Designing a minibinder against a DUF4279 domain

One phenylalanine of our target offers a binder both a ring to lean against and a stretch of strand backbone to pair with. The target is a DUF4279 domain-containing protein from Cytophagales, and our minibinder has 90 residues. The structures and binding effects we will see are a model's plausible guesses, not measurements.

The target: MKTGTLLNYVAYFQEWADNDPELTFFMFGSVELGLEAPRSHPDFNYPFAWLEQPTIISDSTGNHNFNEVFQSGISVLFDAPQDDHDAQIRAYDSALSILYRLQSKLHKDTKDGSIICEVTGIKKEAVSQLWLDSHYGFRMEFMATFNLSTVYKR

The starting binder: KKLYFDPWGAYGPLFEELGFTREWVLENMKDFNEIFEKYFEKFSSLSLEDRDDFTEKFEDKFEELMRKMANNPGKYTMEDFYNDMMEFLQ

A model of the two together, with the target as the first chain:
Amino acid sequence: MKTGTLLNYVAYFQEWADNDPELTFFMFGSVELGLEAPRSHPDFNYPFAWLEQPTIISDSTGNHNFNEVFQSGISVLFDAPQDDHDAQIRAYDSALSILYRLQSKLHKDTKDGSIICEVTGIKKEAVSQLWLDSHYGFRMEFMATFNLSTVYKR
Amino acid sequence: KKLYFDPWGAYGPLFEELGFTREWVLENMKDFNEIFEKYFEKFSSLSLEDRDDFTEKFEDKFEELMRKMANNPGKYTMEDFYNDMMEFLQ
Repeated sequence: MKTGTLLNYVAYFQEWADNDPELTFFMFGSVELGLEAPRSHPDFNYPFAWLEQPTIISDSTGNHNFNEVFQSGISVLFDAPQDDHDAQIRAYDSALSILYRLQSKLHKDTKDGSIICEVTGIKKEAVSQLWLDSHYGFRMEFMATFNLSTVYKR
Repeated sequence: KKLYFDPWGAYGPLFEELGFTREWVLENMKDFNEIFEKYFEKFSSLSLEDRDDFTEKFEDKFEELMRKMANNPGKYTMEDFYNDMMEFLQ
């Protein structure tokens, strides 16, 4: 795998998060990282997006195209009080809405194939109280195939 | 918007090859995070045509200077690395 493949992958989601009207913070890292270090960042805030470290599967379909399949997940999390179930429901709904915007962007970007060739395996599940914090949202799991042909020409 | 980027997620194999530990990377996360915040800021300011070349040059420089630090212990420090990376990203 050529150097820079993962950084370009992260940049795609970072840029989406930066342009989203609701998201205030973006993090990339493994689940073992936890929130201790990111929460110490002076600008940490809700809602935030967390892009997981992916599993990368090299495409072997043998068409002289060099594609990498990123098997990963991204979560959107809002804060809500533990004793306010209506706020929690609104947090789940808002997180899901943000993820639908991401899913719409992914679909749009696959149409010409210049950046993303394919996105499959989309599953969304409610998540709550990761790292024992009072937050609520959704995790979107996906398999995204990125077009690396221009990178390998260099 | 602000970000937190764990460089082990992208460069773990390089760190291991050069003899840096995950604990060492975590100890220097503030400096690494500032470098990657600047990288993403500049990346976003570039046209699509210029982004791949910028990323390749950034990663070549990142690897070059990480190797320099590994090969020159006590002489080329994390502070030197941070300053050189931030100058490259100007």

That phenylalanine is the target's Phe28. The binder lays a short strand alongside it and rests helices against the target helix bearing Leu7. Each round makes replacements in the parent sequence, the best design so far, and is judged against it.

We begin with K2L+F58V, a variant to drop, since it is predicted to bind far worse. Just before the binder's strand, leucine keeps the lysine's contacts with target Phe25, Phe26, His41 and Asp43. In the third helix, valine loses the phenylalanine's hold on target Leu7. That lost nonpolar contact is the likelier cause, though neither replacement is tested alone.

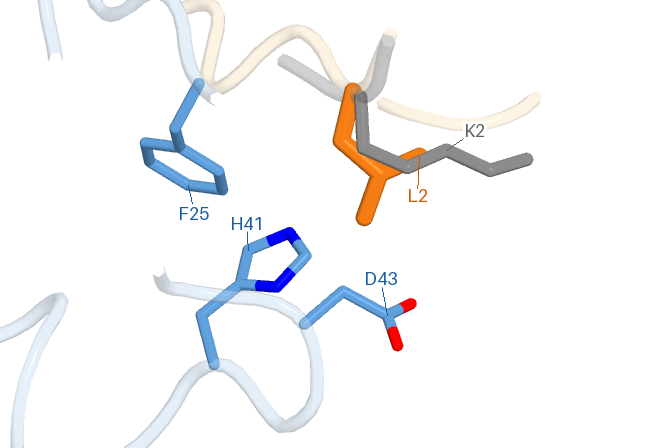
K2L beside target Phe25, His41 and Asp43, with the old side chain gray, the new one orange and target residues blue. Throughout, dashed lines are the polar contacts of just the one model drawn; the text goes by what most predictions agree on, which may be fewer bonds.

The F40S+D53S variant is likely to bind much less avidly than the parent sequence, and the model cannot place it reliably. Binder Phe40, in the second helix, had covered target Val10, Ala11 and Gln14, while Asp53 had no lasting contact. Trading that ring for a small polar group probably does the damage.

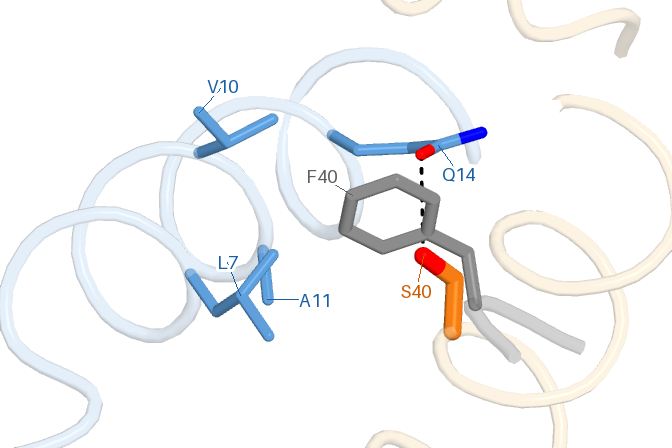
F40S with target Leu7, Val10, Ala11 and Gln14.

Grafting D52Y+E59A onto the parent sequence leaves its predicted grip about unchanged. In the binder's third helix, position 52 swaps a hydrogen bond to target Thr150 for contact with Val151. Alanine at 59 gives up the glutamate's bond to the target's Gly4 backbone and only grazes Thr3 and Leu7. These contacts may be dispensable, or the effects may cancel.

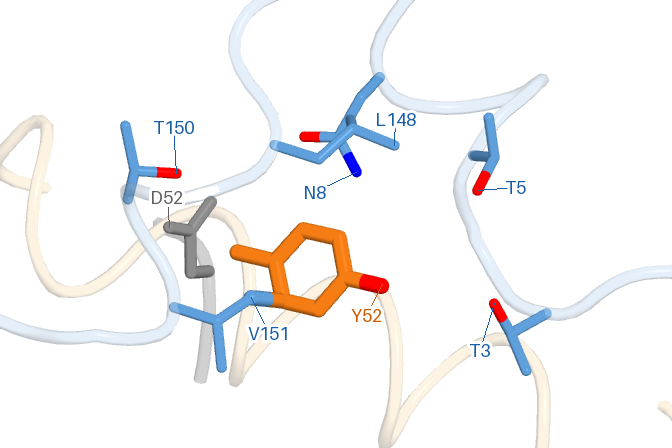
D52Y near target Asn8, Thr150 and Val151.

With Y4W, the binder appears in the model to bind more tightly, and this becomes the parent sequence. On the binder's strand, tryptophan keeps the tyrosine's backbone bonds to target Phe26 and Phe28 and its contacts with Phe25, Met27, Ala37 and Pro38, while also reaching Leu33 and His41. A broad ring with no hydroxyl presumably suits this largely hydrophobic patch.

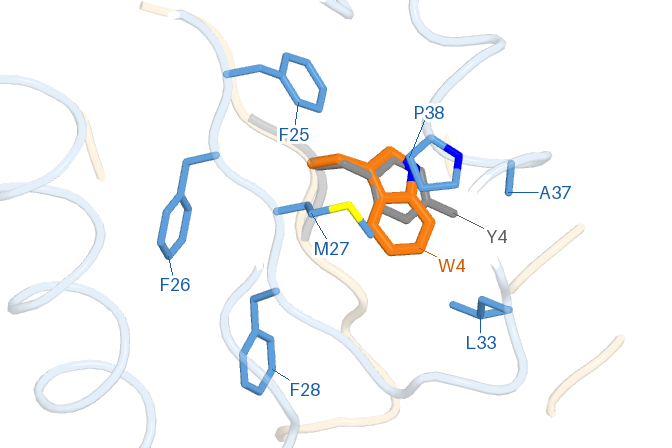
Y4W among target Phe25, Met27, Leu33, Ala37 and Pro38.

The G9A+F43H variant is a keeper, predicted to bind better, so both replacements carry forward. In the binder's first helix, alanine settles against target Phe28 and Gln53, which glycine only brushed. In the second, histidine retains the phenylalanine's contact with target Ala11 and adds a hydrogen bond to Asn8. Either the added methyl or the polar ring could be responsible.

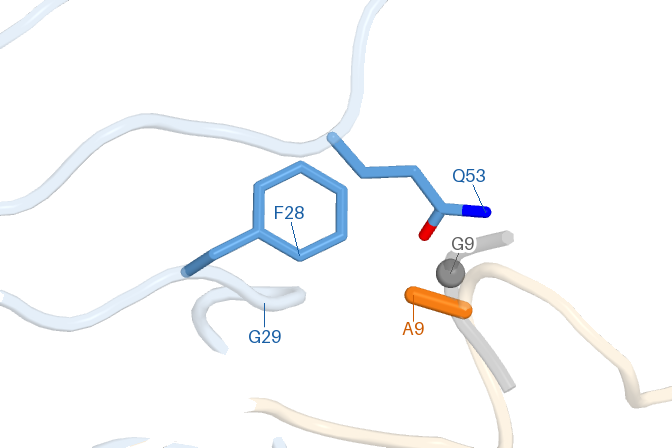
G9A beside target Phe28, Gly29 and Gln53.

The F40H+E49V variant is likely to bind far less avidly than the parent sequence. Histidine at 40 keeps target Ala11, reaches Gln14 and bonds to Asp18, but leaves Val10. Binder position 49, previously out of contact, gains a backbone bond to target Arg154. New hydrogen bonds may be poor compensation for uncovering a hydrophobic spot.

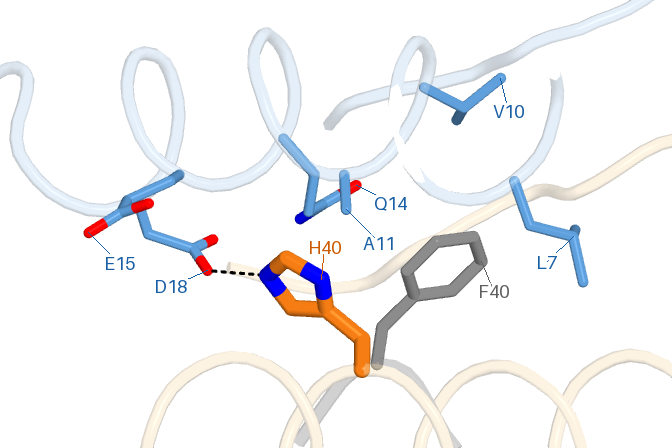
F40H with target Val10, Ala11, Gln14 and Asp18.

Grafting R51D+E56W onto the parent sequence loosens its predicted grip. In the binder's third helix, Arg51 had formed a salt bridge with target Glu15, and aspartate, bearing the same charge as that partner, cannot. Tryptophan finds target Lys2 where glutamate had no regular partner, but this apparently does not offset the lost bridge.

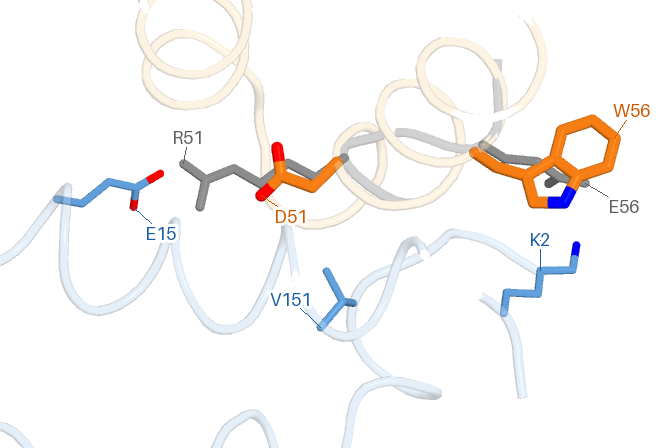
R51D+E56W with target Lys2, Glu15 and Val151.

With E37R+D52L, the binder appears in the model to bind just as tightly. In its second helix, Glu37 was only skimming target His41, and arginine makes no lasting contact. Leucine at 52 trades the aspartate's bond to target Asn8 and contact with Val151 for Ser149 and Thr150. Both positions seem tolerant.

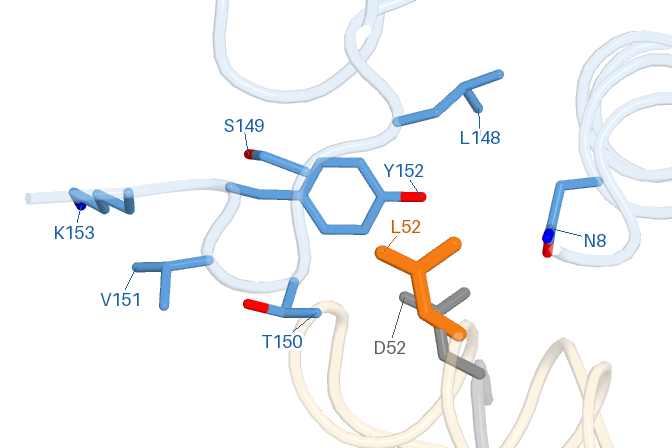
D52L near target Asn8, Ser149, Thr150 and Val151.

The L3V+W4F variant brings no predicted gain or loss. On the binder's strand, valine shifts from the leucine's partner, target Phe26, to Gln14, and its backbone bonds to His41. Phenylalanine keeps the strand pairing and the tryptophan's hydrophobic partners, leaving target His41 and touching Leu33. A smaller nonpolar ring seems adequate, at least alongside valine.

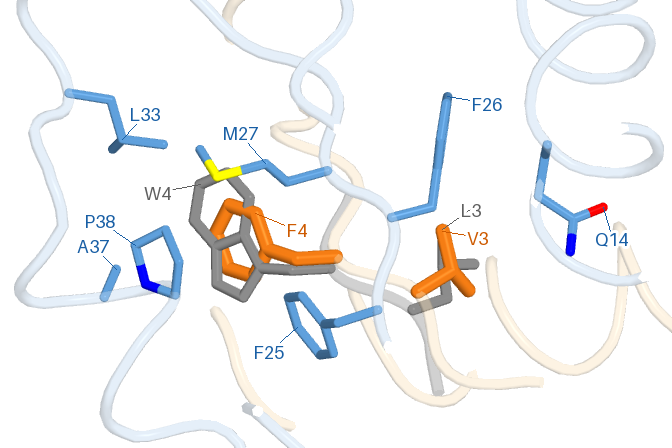
L3V+W4F with target Gln14, Phe25, Met27 and Leu33.

The W4K variant is likely to bind far less avidly than the parent sequence. Lysine preserves the strand pairing and still lies against target Phe25 and Met27, but it loses Pro38 and swaps close contact with Ala37 for a hydrogen bond to that residue's backbone. A slender, charged chain is presumably a poor substitute for a ring on this greasy surface.

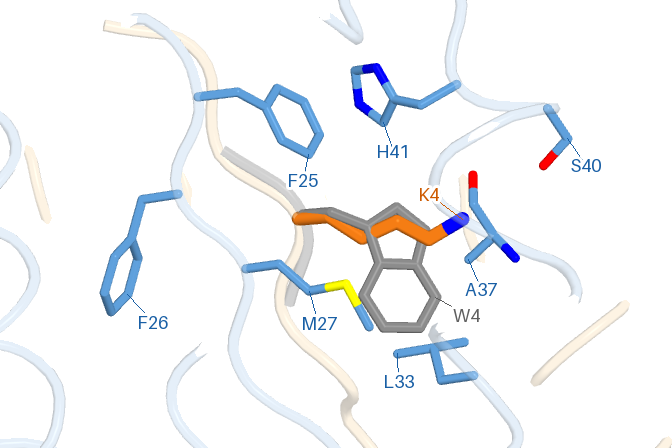
W4K among target Phe25, Met27, Leu33, Ala37 and His41.

Grafting R22G+F40Y onto the parent sequence weakens its predicted grip. Glycine removes the arginine's contact with target Leu33 and may destabilize the binder's second helix. Tyrosine keeps the phenylalanine's partners, target Val10 and Ala11, and adds Leu7, including a bond to its backbone. The glycine could be at fault, or the hydroxyl could be costly to bury.

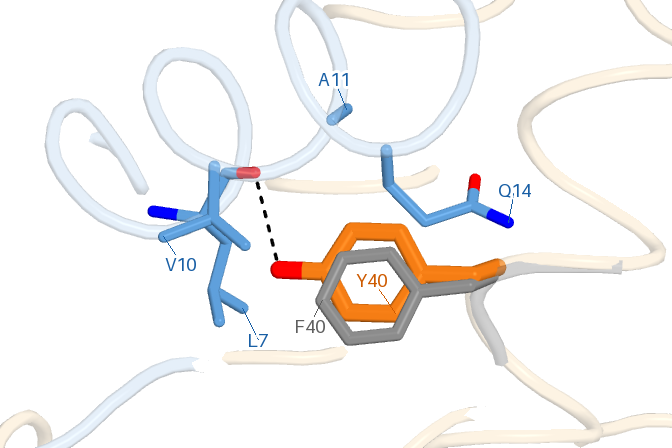
F40Y against target Leu7, Val10, Ala11 and Gln14.

With T55A, the binder appears in the model to bind about as tightly. Threonine, in its third helix, had touched target Gly4 and Leu7 and bonded to Asn8, whereas alanine merely brushes Asn8. Those contacts seem to contribute little.

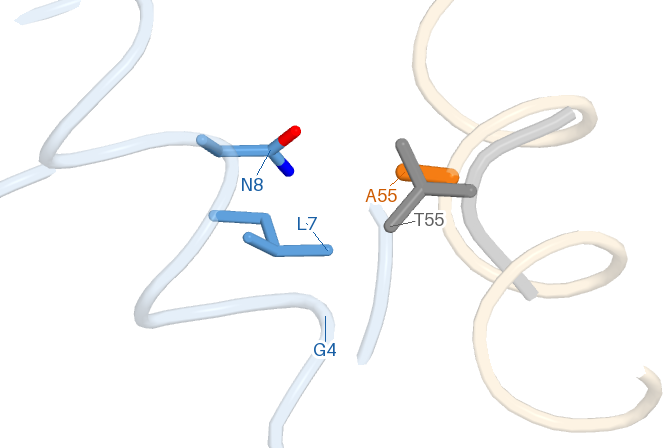
T55A facing target Gly4, Leu7 and Asn8.

The T55H variant is one to drop, predicted to bind worse. Histidine still touches target Gly4 and Leu7, and bonds to the Gly4 backbone instead of Asn8. Nearby, binder Asp52 loses target Asn8, His43 loses Ala11 and Glu59 loses Leu7. Since alanine is tolerated, the trouble is probably bulk that displaces neighbors.

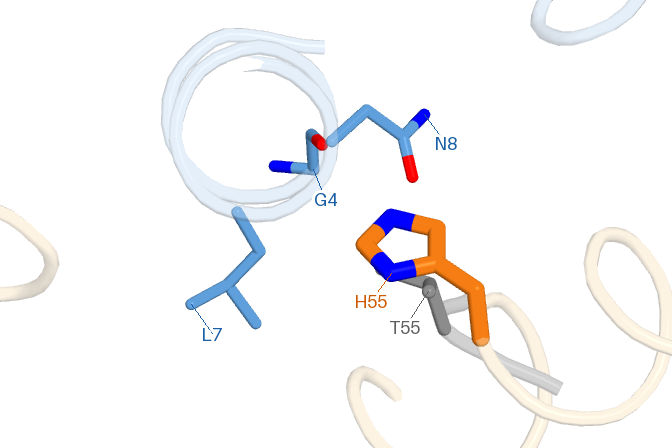
T55H facing target Gly4, Leu7 and Asn8.

The R22K+D52T variant is likely to bind about as well as the parent sequence. Lysine exchanges the arginine's contact with target Leu33 for a salt bridge to Glu32. Threonine gives up target Asn8 and Val151 and only grazes Thr150, again suggesting that binder position 52 is permissive.

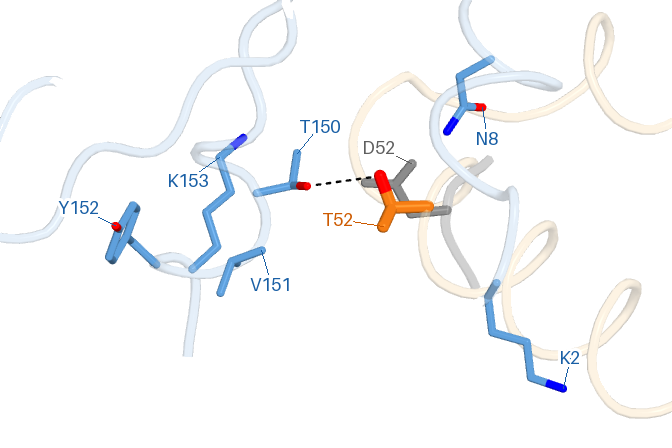
D52T near target Asn8, Thr150 and Val151.

Grafting K2P+D52N onto the parent sequence improves its predicted grip, and both replacements carry forward. Proline keeps the lysine's contacts with target Phe25 and Asp43 and its backbone bond to Phe26, while binder Lys1 gains a bond to the target's Ala17 backbone. Asparagine keeps the bond to target Asn8 but leaves Val151. The contacts hardly explain the gain, though proline may stiffen the entry to the strand.

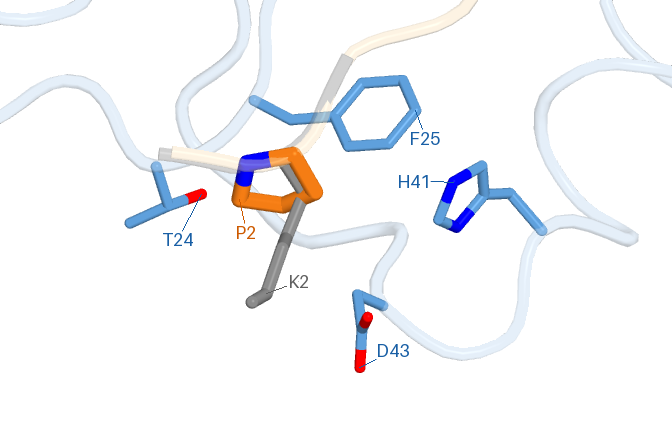
K2P beside target Thr24, Phe25, His41 and Asp43.

With P2W+L3D, the binder appears in the model to bind far less tightly. Tryptophan loses the proline's contacts with target Phe25 and Asp43, along with the backbone bond to Phe26. Aspartate scarcely reaches Phe26, where leucine had rested, and the backbone bond to target His41 goes too. Bulk at 2, charge at 3, or both probably disturb the strand pairing.

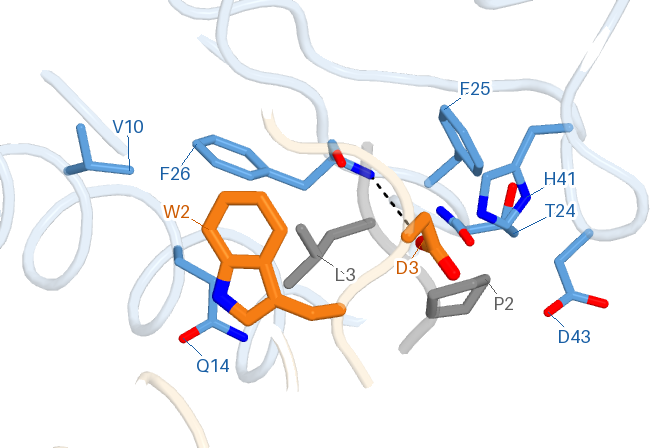
P2W+L3D near target Phe25, Phe26, His41 and Asp43.

The best design overall carries K2P+Y4W+G9A+F43H+D52N. It is predicted to bind far better than the starting binder, with a confidently modelled interface.

Its sequence: KPLWFDPWAAYGPLFEELGFTREWVLENMKDFNEIFEKYFEKHSSLSLEDRNDFTEKFEDKFEELMRKMANNPGKYTMEDFYNDMMEFLQ

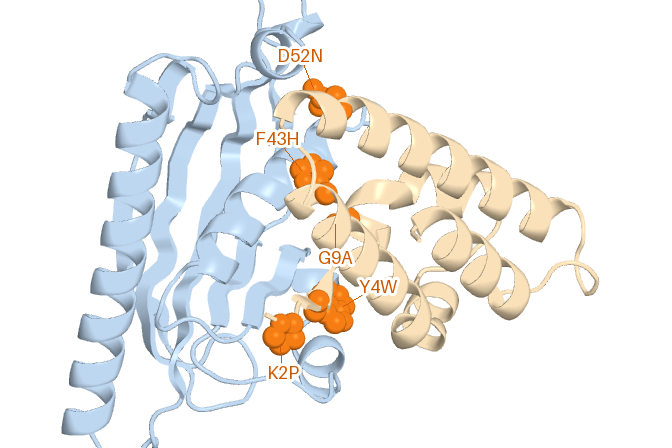
The final complex, with the target pale blue, the binder pale orange and side chains that differ from the start as orange spheres.

So what does this target want? The predictions favor a binder strand paired with target Phe26 and Phe28, with proline at binder position 2, a nonpolar residue at 3, and tryptophan or perhaps phenylalanine at 4, over the target's Phe25, Met27 and Pro38. Against the target's helix, they favor phenylalanines at binder positions 40 and 58, covering Val10 and Leu7, and arginine at 51, opposite Glu15. Alanine at 9, histidine at 43 and asparagine at 52 belong to favored pairs, though 52 accepts varied side chains. Apart from positions 4 and 55, all this rests on paired replacements.

The predictions argue against charge at binder position 4 and bulk at 55, and more tentatively against tryptophan at 2, aspartate at 3 or 51, and polar groups at 40. Here, an extra hydrogen bond is not expected to pay for lost hydrophobic cover.